Target, D,D-heptose 1,7-bisphosphate phosphatase from a Gammaproteobacteria bacterium: MYRLVLLDRDGVINHRPPPGPDGDPGNYIKTPAEWRPIAGGPEAVAALNARGCVVAVCTNQSAVGRGIMSAEDLAAVHRHMDAALRAAGARLDGVYVCPHRPEDACGCRKPRPGMLHAAMRDFGIAAQETCFVGDSQRDMDAALAAGCEPILVRTGYGAEAEPAARAAGVQRVYDDLAAAARELAG

Starting design, a 67-residue minibinder: MIIKIFAFKDYYIIIEVDDDGKIKVKSNHPKIEKYVKSLFPNGYEEPLKEVLSKLTDEELEKVVESQ

Backbone model:
Amino acid sequence: MYRLVLLDRDGVINHRPPPGPDGDPGNYIKTPAEWRPIAGGPEAVAALNARGCVVAVCTNQSAVGRGIMSAEDLAAVHRHMDAALRAAGARLDGVYVCPHRPEDACGCRKPRPGMLHAAMRDFGIAAQETCFVGDSQRDMDAALAAGCEPILVRTGYGAEAEPAARAAGVQRVYDDLAAAARELAG
Amino acid sequence: MIIKIFAFKDYYIIIEVDDDGKIKVKSNHPKIEKYVKSLFPNGYEEPLKEVLSKLTDEELEKVVESQ
């Protein structure tokens, strides 16, 4: 079983915003009102907490590096998320954000494993005891690169990503975070 | 650079950690900001377990209510 459960935010815990037109930054969650939990998501985090798992978020938020929102704007979204989680009896043990644009060529933006490695180092938990739950191929590639168990949920982009993820060797696919958590917490 | 975000009631804590391990701490509460800065006297240190034990709701509540 996994001692460290890492989660993507968008498409896993909360709904993604509607897709914007090409070049439209409106496909980011920029305000608390735009953050909406996926049904069962907060309760899933609570179940993982109750199992004794360390639970943390690893999320790409290039809107910060693009200047579309400040780190403080993102913190307001995360205060809202935290309130929704606590209302369900859940907590996050950590939140890791990559603020970079793809062109910044950083080591932390998924599919690179930098945020996953940082969480493993911070909590002192090895990759063999870590899984990463995401909704995209980028998430699966980050987990594989980090040596963690990749887990795909079909919410967000996950149903579209499933054929490619399975072809890349992802074996654990669930309908949503609640289904994944029932398996991880059992 | 990786950003770490913690939330507690109406407050936030942002910890930016650059590639050299230097940190920048921001909060919307000056007592929390000062407290969190004090947890990193030598910059970013690993493992973070001991520091994370100081960022609990109980510890932050004491910080806000101090004095």

The site centres on the target's strand V95 to V97 and the helix from A71 to R86. The binder's first strand pairs with that target strand through backbone hydrogen bonds from I3 and I5, while its second strand lays Y12 and I14 against the helix. Further along the binder, L48 and L52 meet the target's D122 and F123. Salt bridges include binder K4 to target D122, K26 to E72, and D57 to R86.

All structures and outcomes here come from computation, so real binding may differ.

## I3E

Honestly, the I3E mutant looks like a large step backward in predicted binding. I3 hydrogen-bonds to the backbone of target V97 and rests against P99. With glutamate there, the model cannot place the binder reliably, so there are no new contacts to read. A charge is probably costly in this nonpolar spot.

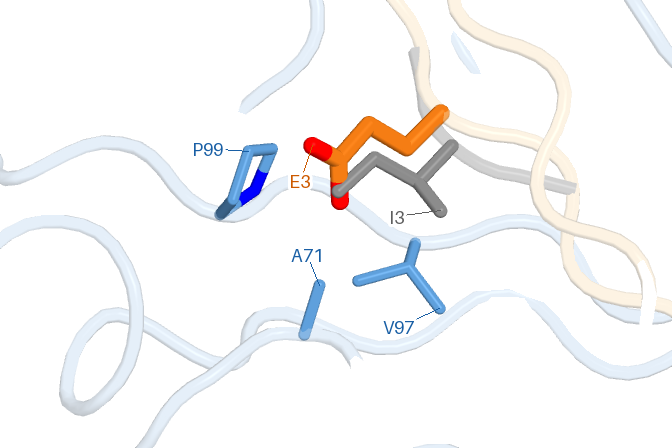
I3E near target A71, V97 and P99, with the old side chain gray, the new one orange and target residues blue. Throughout, dashed lines are the polar contacts of just the one model drawn; a bond that most other predictions lack is treated as absent in the text.

## L48F+L55I

Probably, L48F+L55I leaves the binder holding the target more tightly, going by the prediction, and it becomes the running best. In the binder's second helix, F48 still leans on target D122 but lacks the backbone hydrogen bond L48 made to it. Loop position 55 has no lasting target contact before or after. These contacts do not explain the gain, and neither mutation can take sole credit.

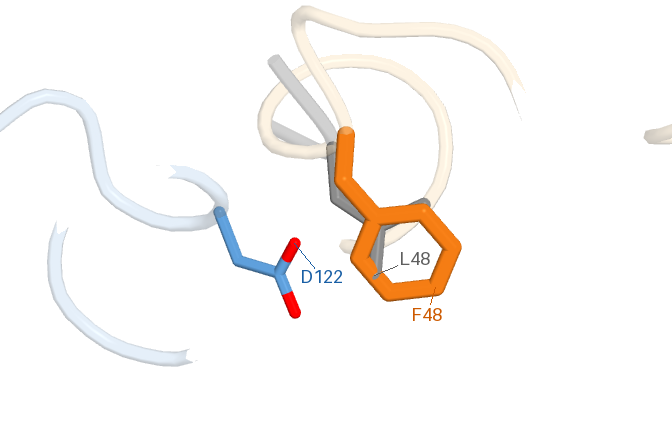
L48F beside target D122.

## E46G+L52N

The thing to know about E46G+L52N is that it leaves the predicted interaction about where it was, so it is not kept. Glycine removes the binder loop's salt bridge to target R121, and N52 trades leucine's contact with F123 for a hydrogen bond to the D122 backbone. Meanwhile, binder F48 reaches R121, and D10 gains a salt bridge and backbone hydrogen bond to R79. Gains and losses may cancel.

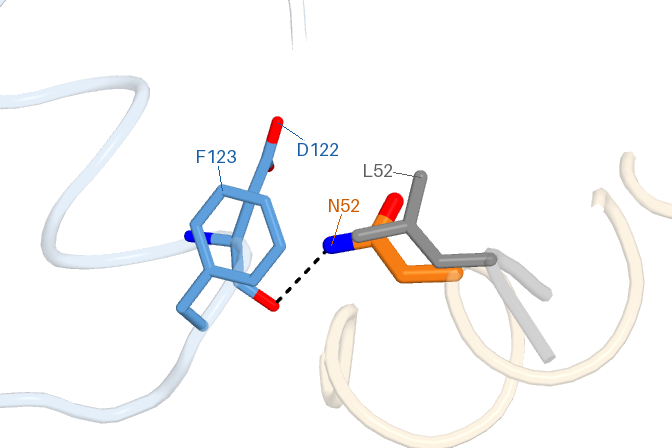
L52N with target D122 and F123.

## I2V+I5E

The I2V+I5E mutant looks like a step backward in the model. V2 keeps isoleucine's contacts with target Y96, C108 and M115. E5 keeps the backbone pairing with V95 and hydrogen-bonds to H78, but gives up side-chain contact with L74, A75 and V95. A carboxylate in that greasy patch is the likelier culprit, though the mutations are not tested separately.

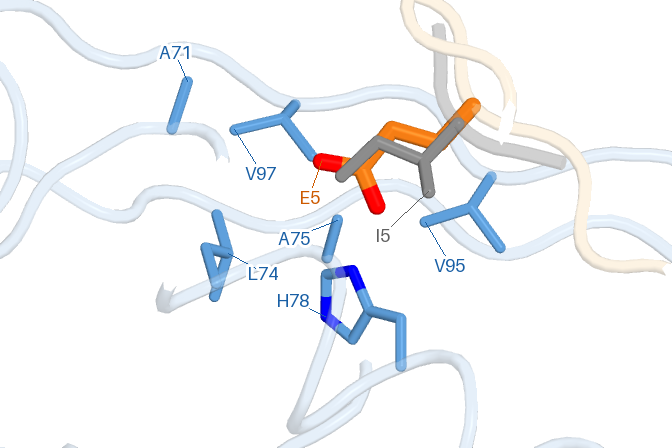
I5E among target A71, L74, A75, H78, V95 and V97.

## D57E

D57E is predicted to leave the binder attached just as tightly, and is not carried forward. Either acid, on the binder's third helix, forms the salt bridge with target R86, so the extra length seems tolerated. Elsewhere, binder A7 shifts from D82 to H78, and K9 picks up backbone hydrogen bonds with R79 and D82, to no net benefit.

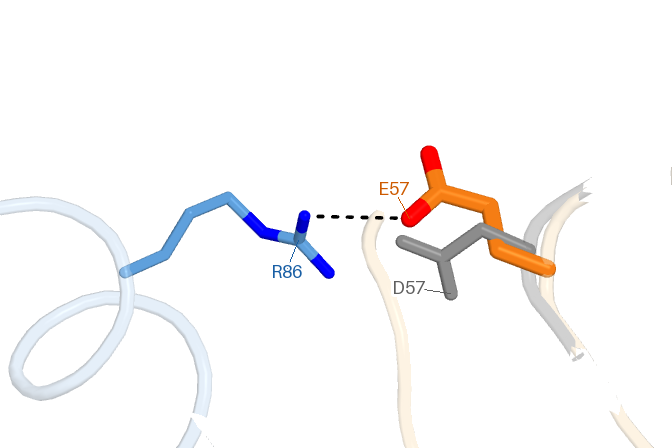
D57E beside target R86.

## M1I+L52P

The thing to know about M1I+L52P is that it sharply weakens the modelled interaction. I1 settles against target P99 and H100, which methionine only grazed, and P52 touches both D122 and F123. However, binder I2 loses M115, and E46 loses its salt bridge to R121. Proline lacks the backbone NH a helix relies on and may distort the second helix, but M1I could share the blame.

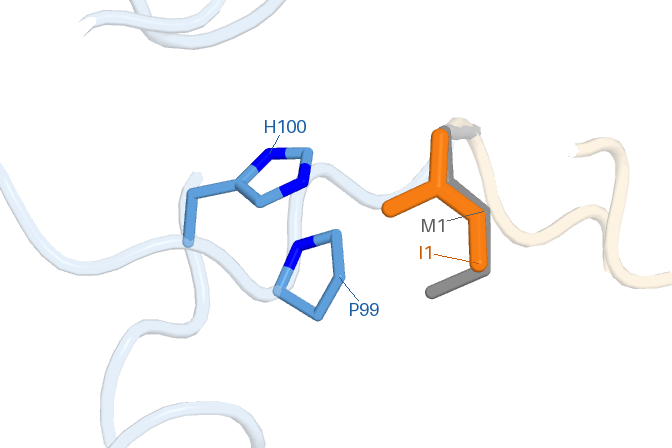
M1I with target P99 and H100.

## I3V

Honestly, the I3V mutant looks like a big setback for predicted binding. Valine keeps both the backbone bond to target V97 and the contact with P99, yet neighbouring binder I2 loses Y96. That is a small visible change for so large an effect. Taken with I3E, it suggests that position 3 needs enough nonpolar bulk to seat the strand.

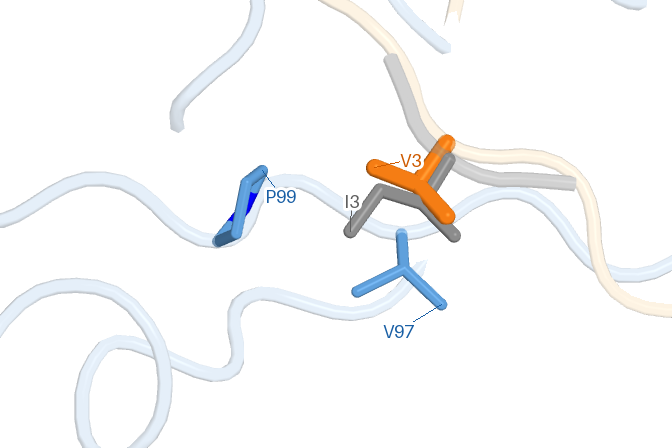
I3V against target V97 and P99.

## F48M

F48M probably leaves the binder gripping the target just as tightly, by the model's estimate, so F48 stays. Methionine lies against target D122 as phenylalanine does. An aromatic ring therefore seems unnecessary here, since a flexible nonpolar chain serves about equally well.

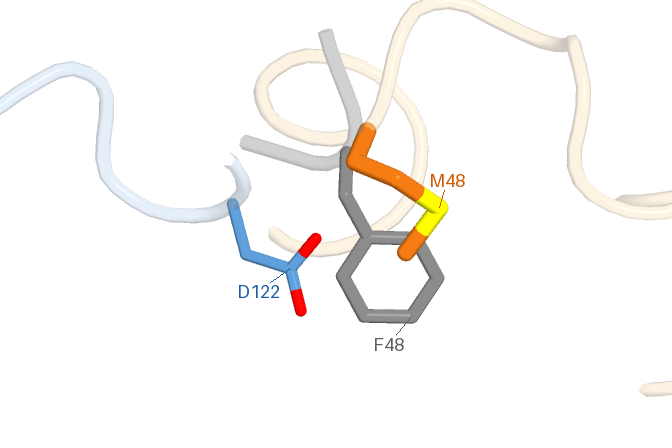
F48M next to target D122.

## I3W+D10Q

The thing to know about I3W+D10Q is that it hardly moves the predicted interaction, and the running best stands. W3 keeps the V97 backbone bond and the P99 contact while reaching target V64, A71 and L74. Binder I5 gains V97 but loses A75, and I14 loses E72 and A75. Loop position 10 only skims R79 with either side chain. There seems to be room for a large ring at position 3, perhaps at the expense of nearby packing.

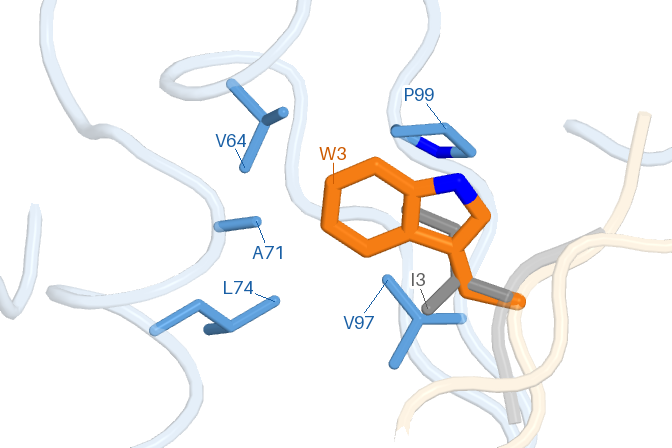
I3W among target V64, A71, L74, V97 and P99.

## A7G

The A7G mutant looks like a long step backward in the prediction. Alanine's methyl group sits against target R79 and D82, which glycine scarcely reaches. The start of the strand also rearranges: binder I2 loses Y96, C108 and M115, while M1 moves onto C108, M115 and A118. Losing the methyl and freeing the backbone plausibly unsettles the whole strand.

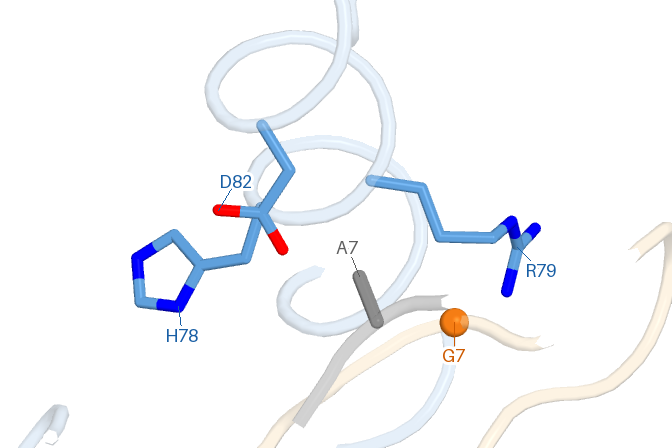
A7G near target H78, R79 and D82.

## P47S

Probably, P47S leaves the binder bound more tightly, as modelled, and it becomes the running best. Neither proline nor serine at this loop position makes a stable target contact. Binder D10 gains a backbone hydrogen bond with target R79, but Y44 loses its hydrogen bond to D122, E46 loses its salt bridge to R121, and E45 approaches the like-charged D122. The contacts do not account for the improvement, which might come from a more relaxed loop.

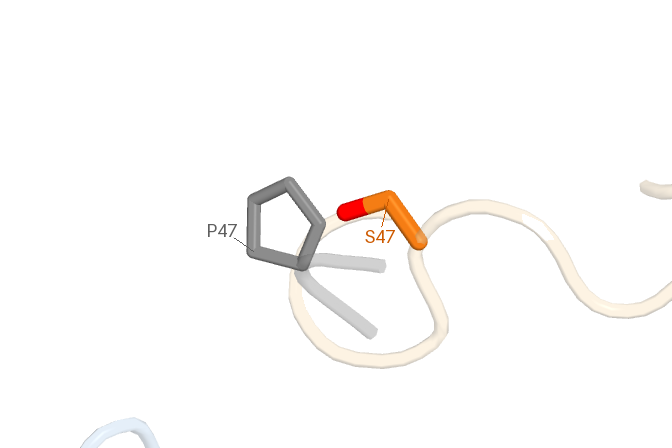
P47S, with no target residue close enough to be drawn.

## Y11L

The thing to know about Y11L is that it greatly weakens the predicted interaction. Tyrosine and leucine alike only brush target R79, so the interface offers no explanation. Y11 lies in the binder's second strand and may help support the binder's own fold.

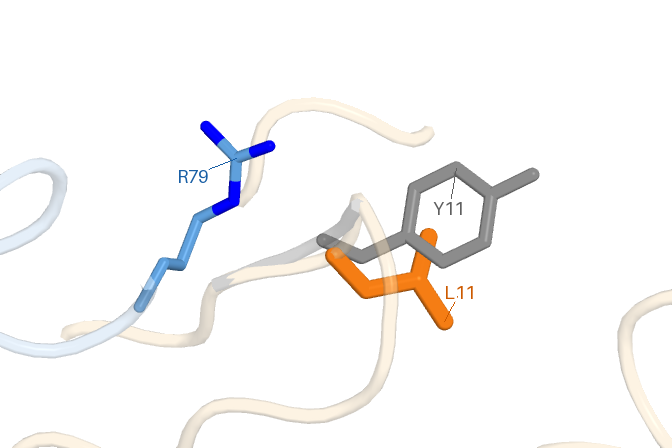
Y11L near target R79.

## K26R

Honestly, the K26R mutant looks like a wash in the model, and lysine is retained. From the binder's third strand, arginine makes the same salt bridge to target E72. The positive charge seems to matter more than the shape of the group carrying it.

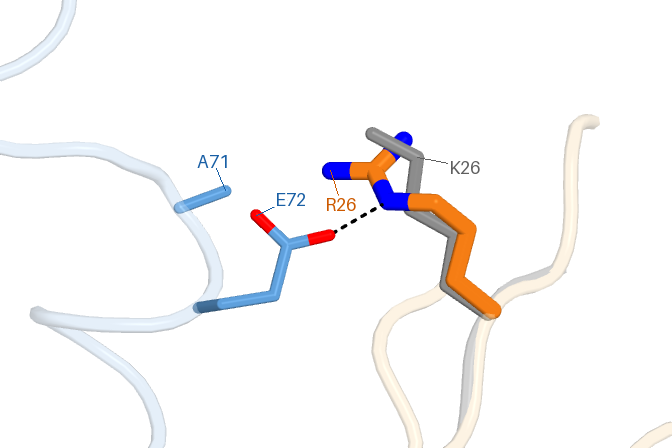
K26R with target A71 and E72.

## K26E

K26E is expected to leave the binder holding on far less tightly. The salt bridge gives way to an acid facing the target's acidic E72. Binder I14 loses E72 and I5 loses V95, and although Y44 regains its hydrogen bond to D122 and E45 moves away from it, this does not compensate. Charge repulsion is the natural reading, and it fits the tolerance for arginine.

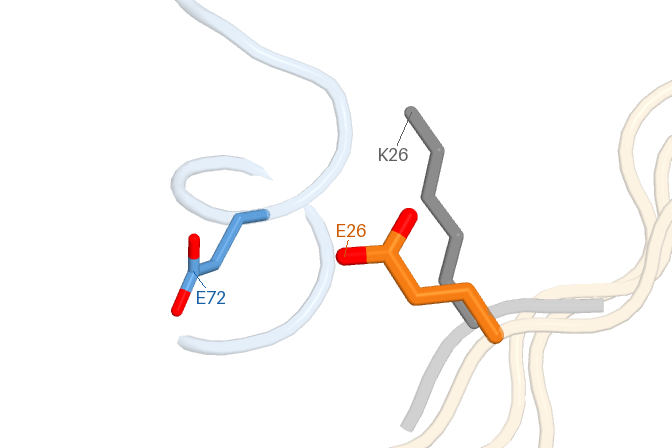
K26E facing target E72.

## I2R+D57E

The thing to know about I2R+D57E is that it badly weakens the computed interaction. R2 keeps target C108 but loses Y96 and M115, and brings its positive charge close to R121. E57 preserves the R86 salt bridge. Elsewhere, binder I5 loses V95, A7 moves from D82 to H78, and M1 and K9 gain backbone hydrogen bonds. Since D57E alone is neutral on the earlier running best, I2R is the likely cause, putting a charge where nonpolar packing was.

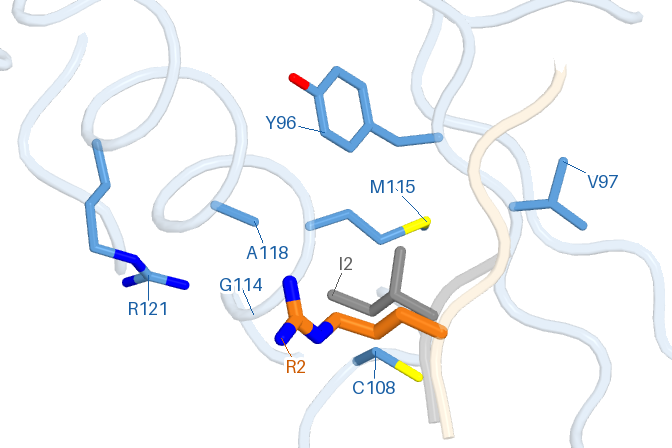
I2R among target Y96, V97, C108, G114, M115, A118 and R121.

## The resulting design

The best design overall carries P47S+L48F+L55I and is predicted to bind far better than the start, with a confidently modelled interface.

Its sequence: MIIKIFAFKDYYIIIEVDDDGKIKVKSNHPKIEKYVKSLFPNGYEESFKEVLSKITDEELEKVVESQ

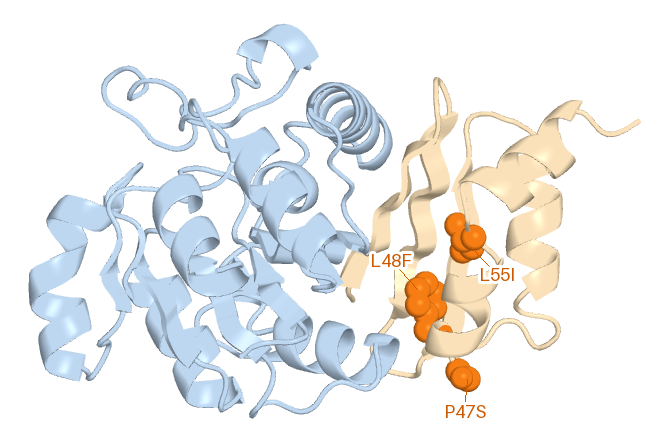
The final complex, with the target pale blue, the binder pale orange and the side chains that differ from the start as orange spheres.

The predictions favor a binder strand paired with target V95 and V97 and lined with nonpolar side chains. That means isoleucine at position 2 against Y96, C108 and M115, a side chain larger than valine at 3 beside P99, isoleucine at 5 against L74, A75 and H78, and alanine rather than glycine at 7. Binder Y12 and I14 cover the target helix, though neither is varied here.

Around this core, the predictions favor lysine or arginine at 26 opposite target E72, and accept either acid at 57 opposite R86. Phenylalanine or methionine suits position 48 beside D122, where binder K4 also keeps its salt bridge. Residues with little or no target contact matter too, with tyrosine favored over leucine at 11 and serine over proline at 47.

The predictions argue against a charge at position 3 and an acid at 26. Less certainly, because they come in paired mutations, they also disfavor charges at 2 and 5 and proline at 52.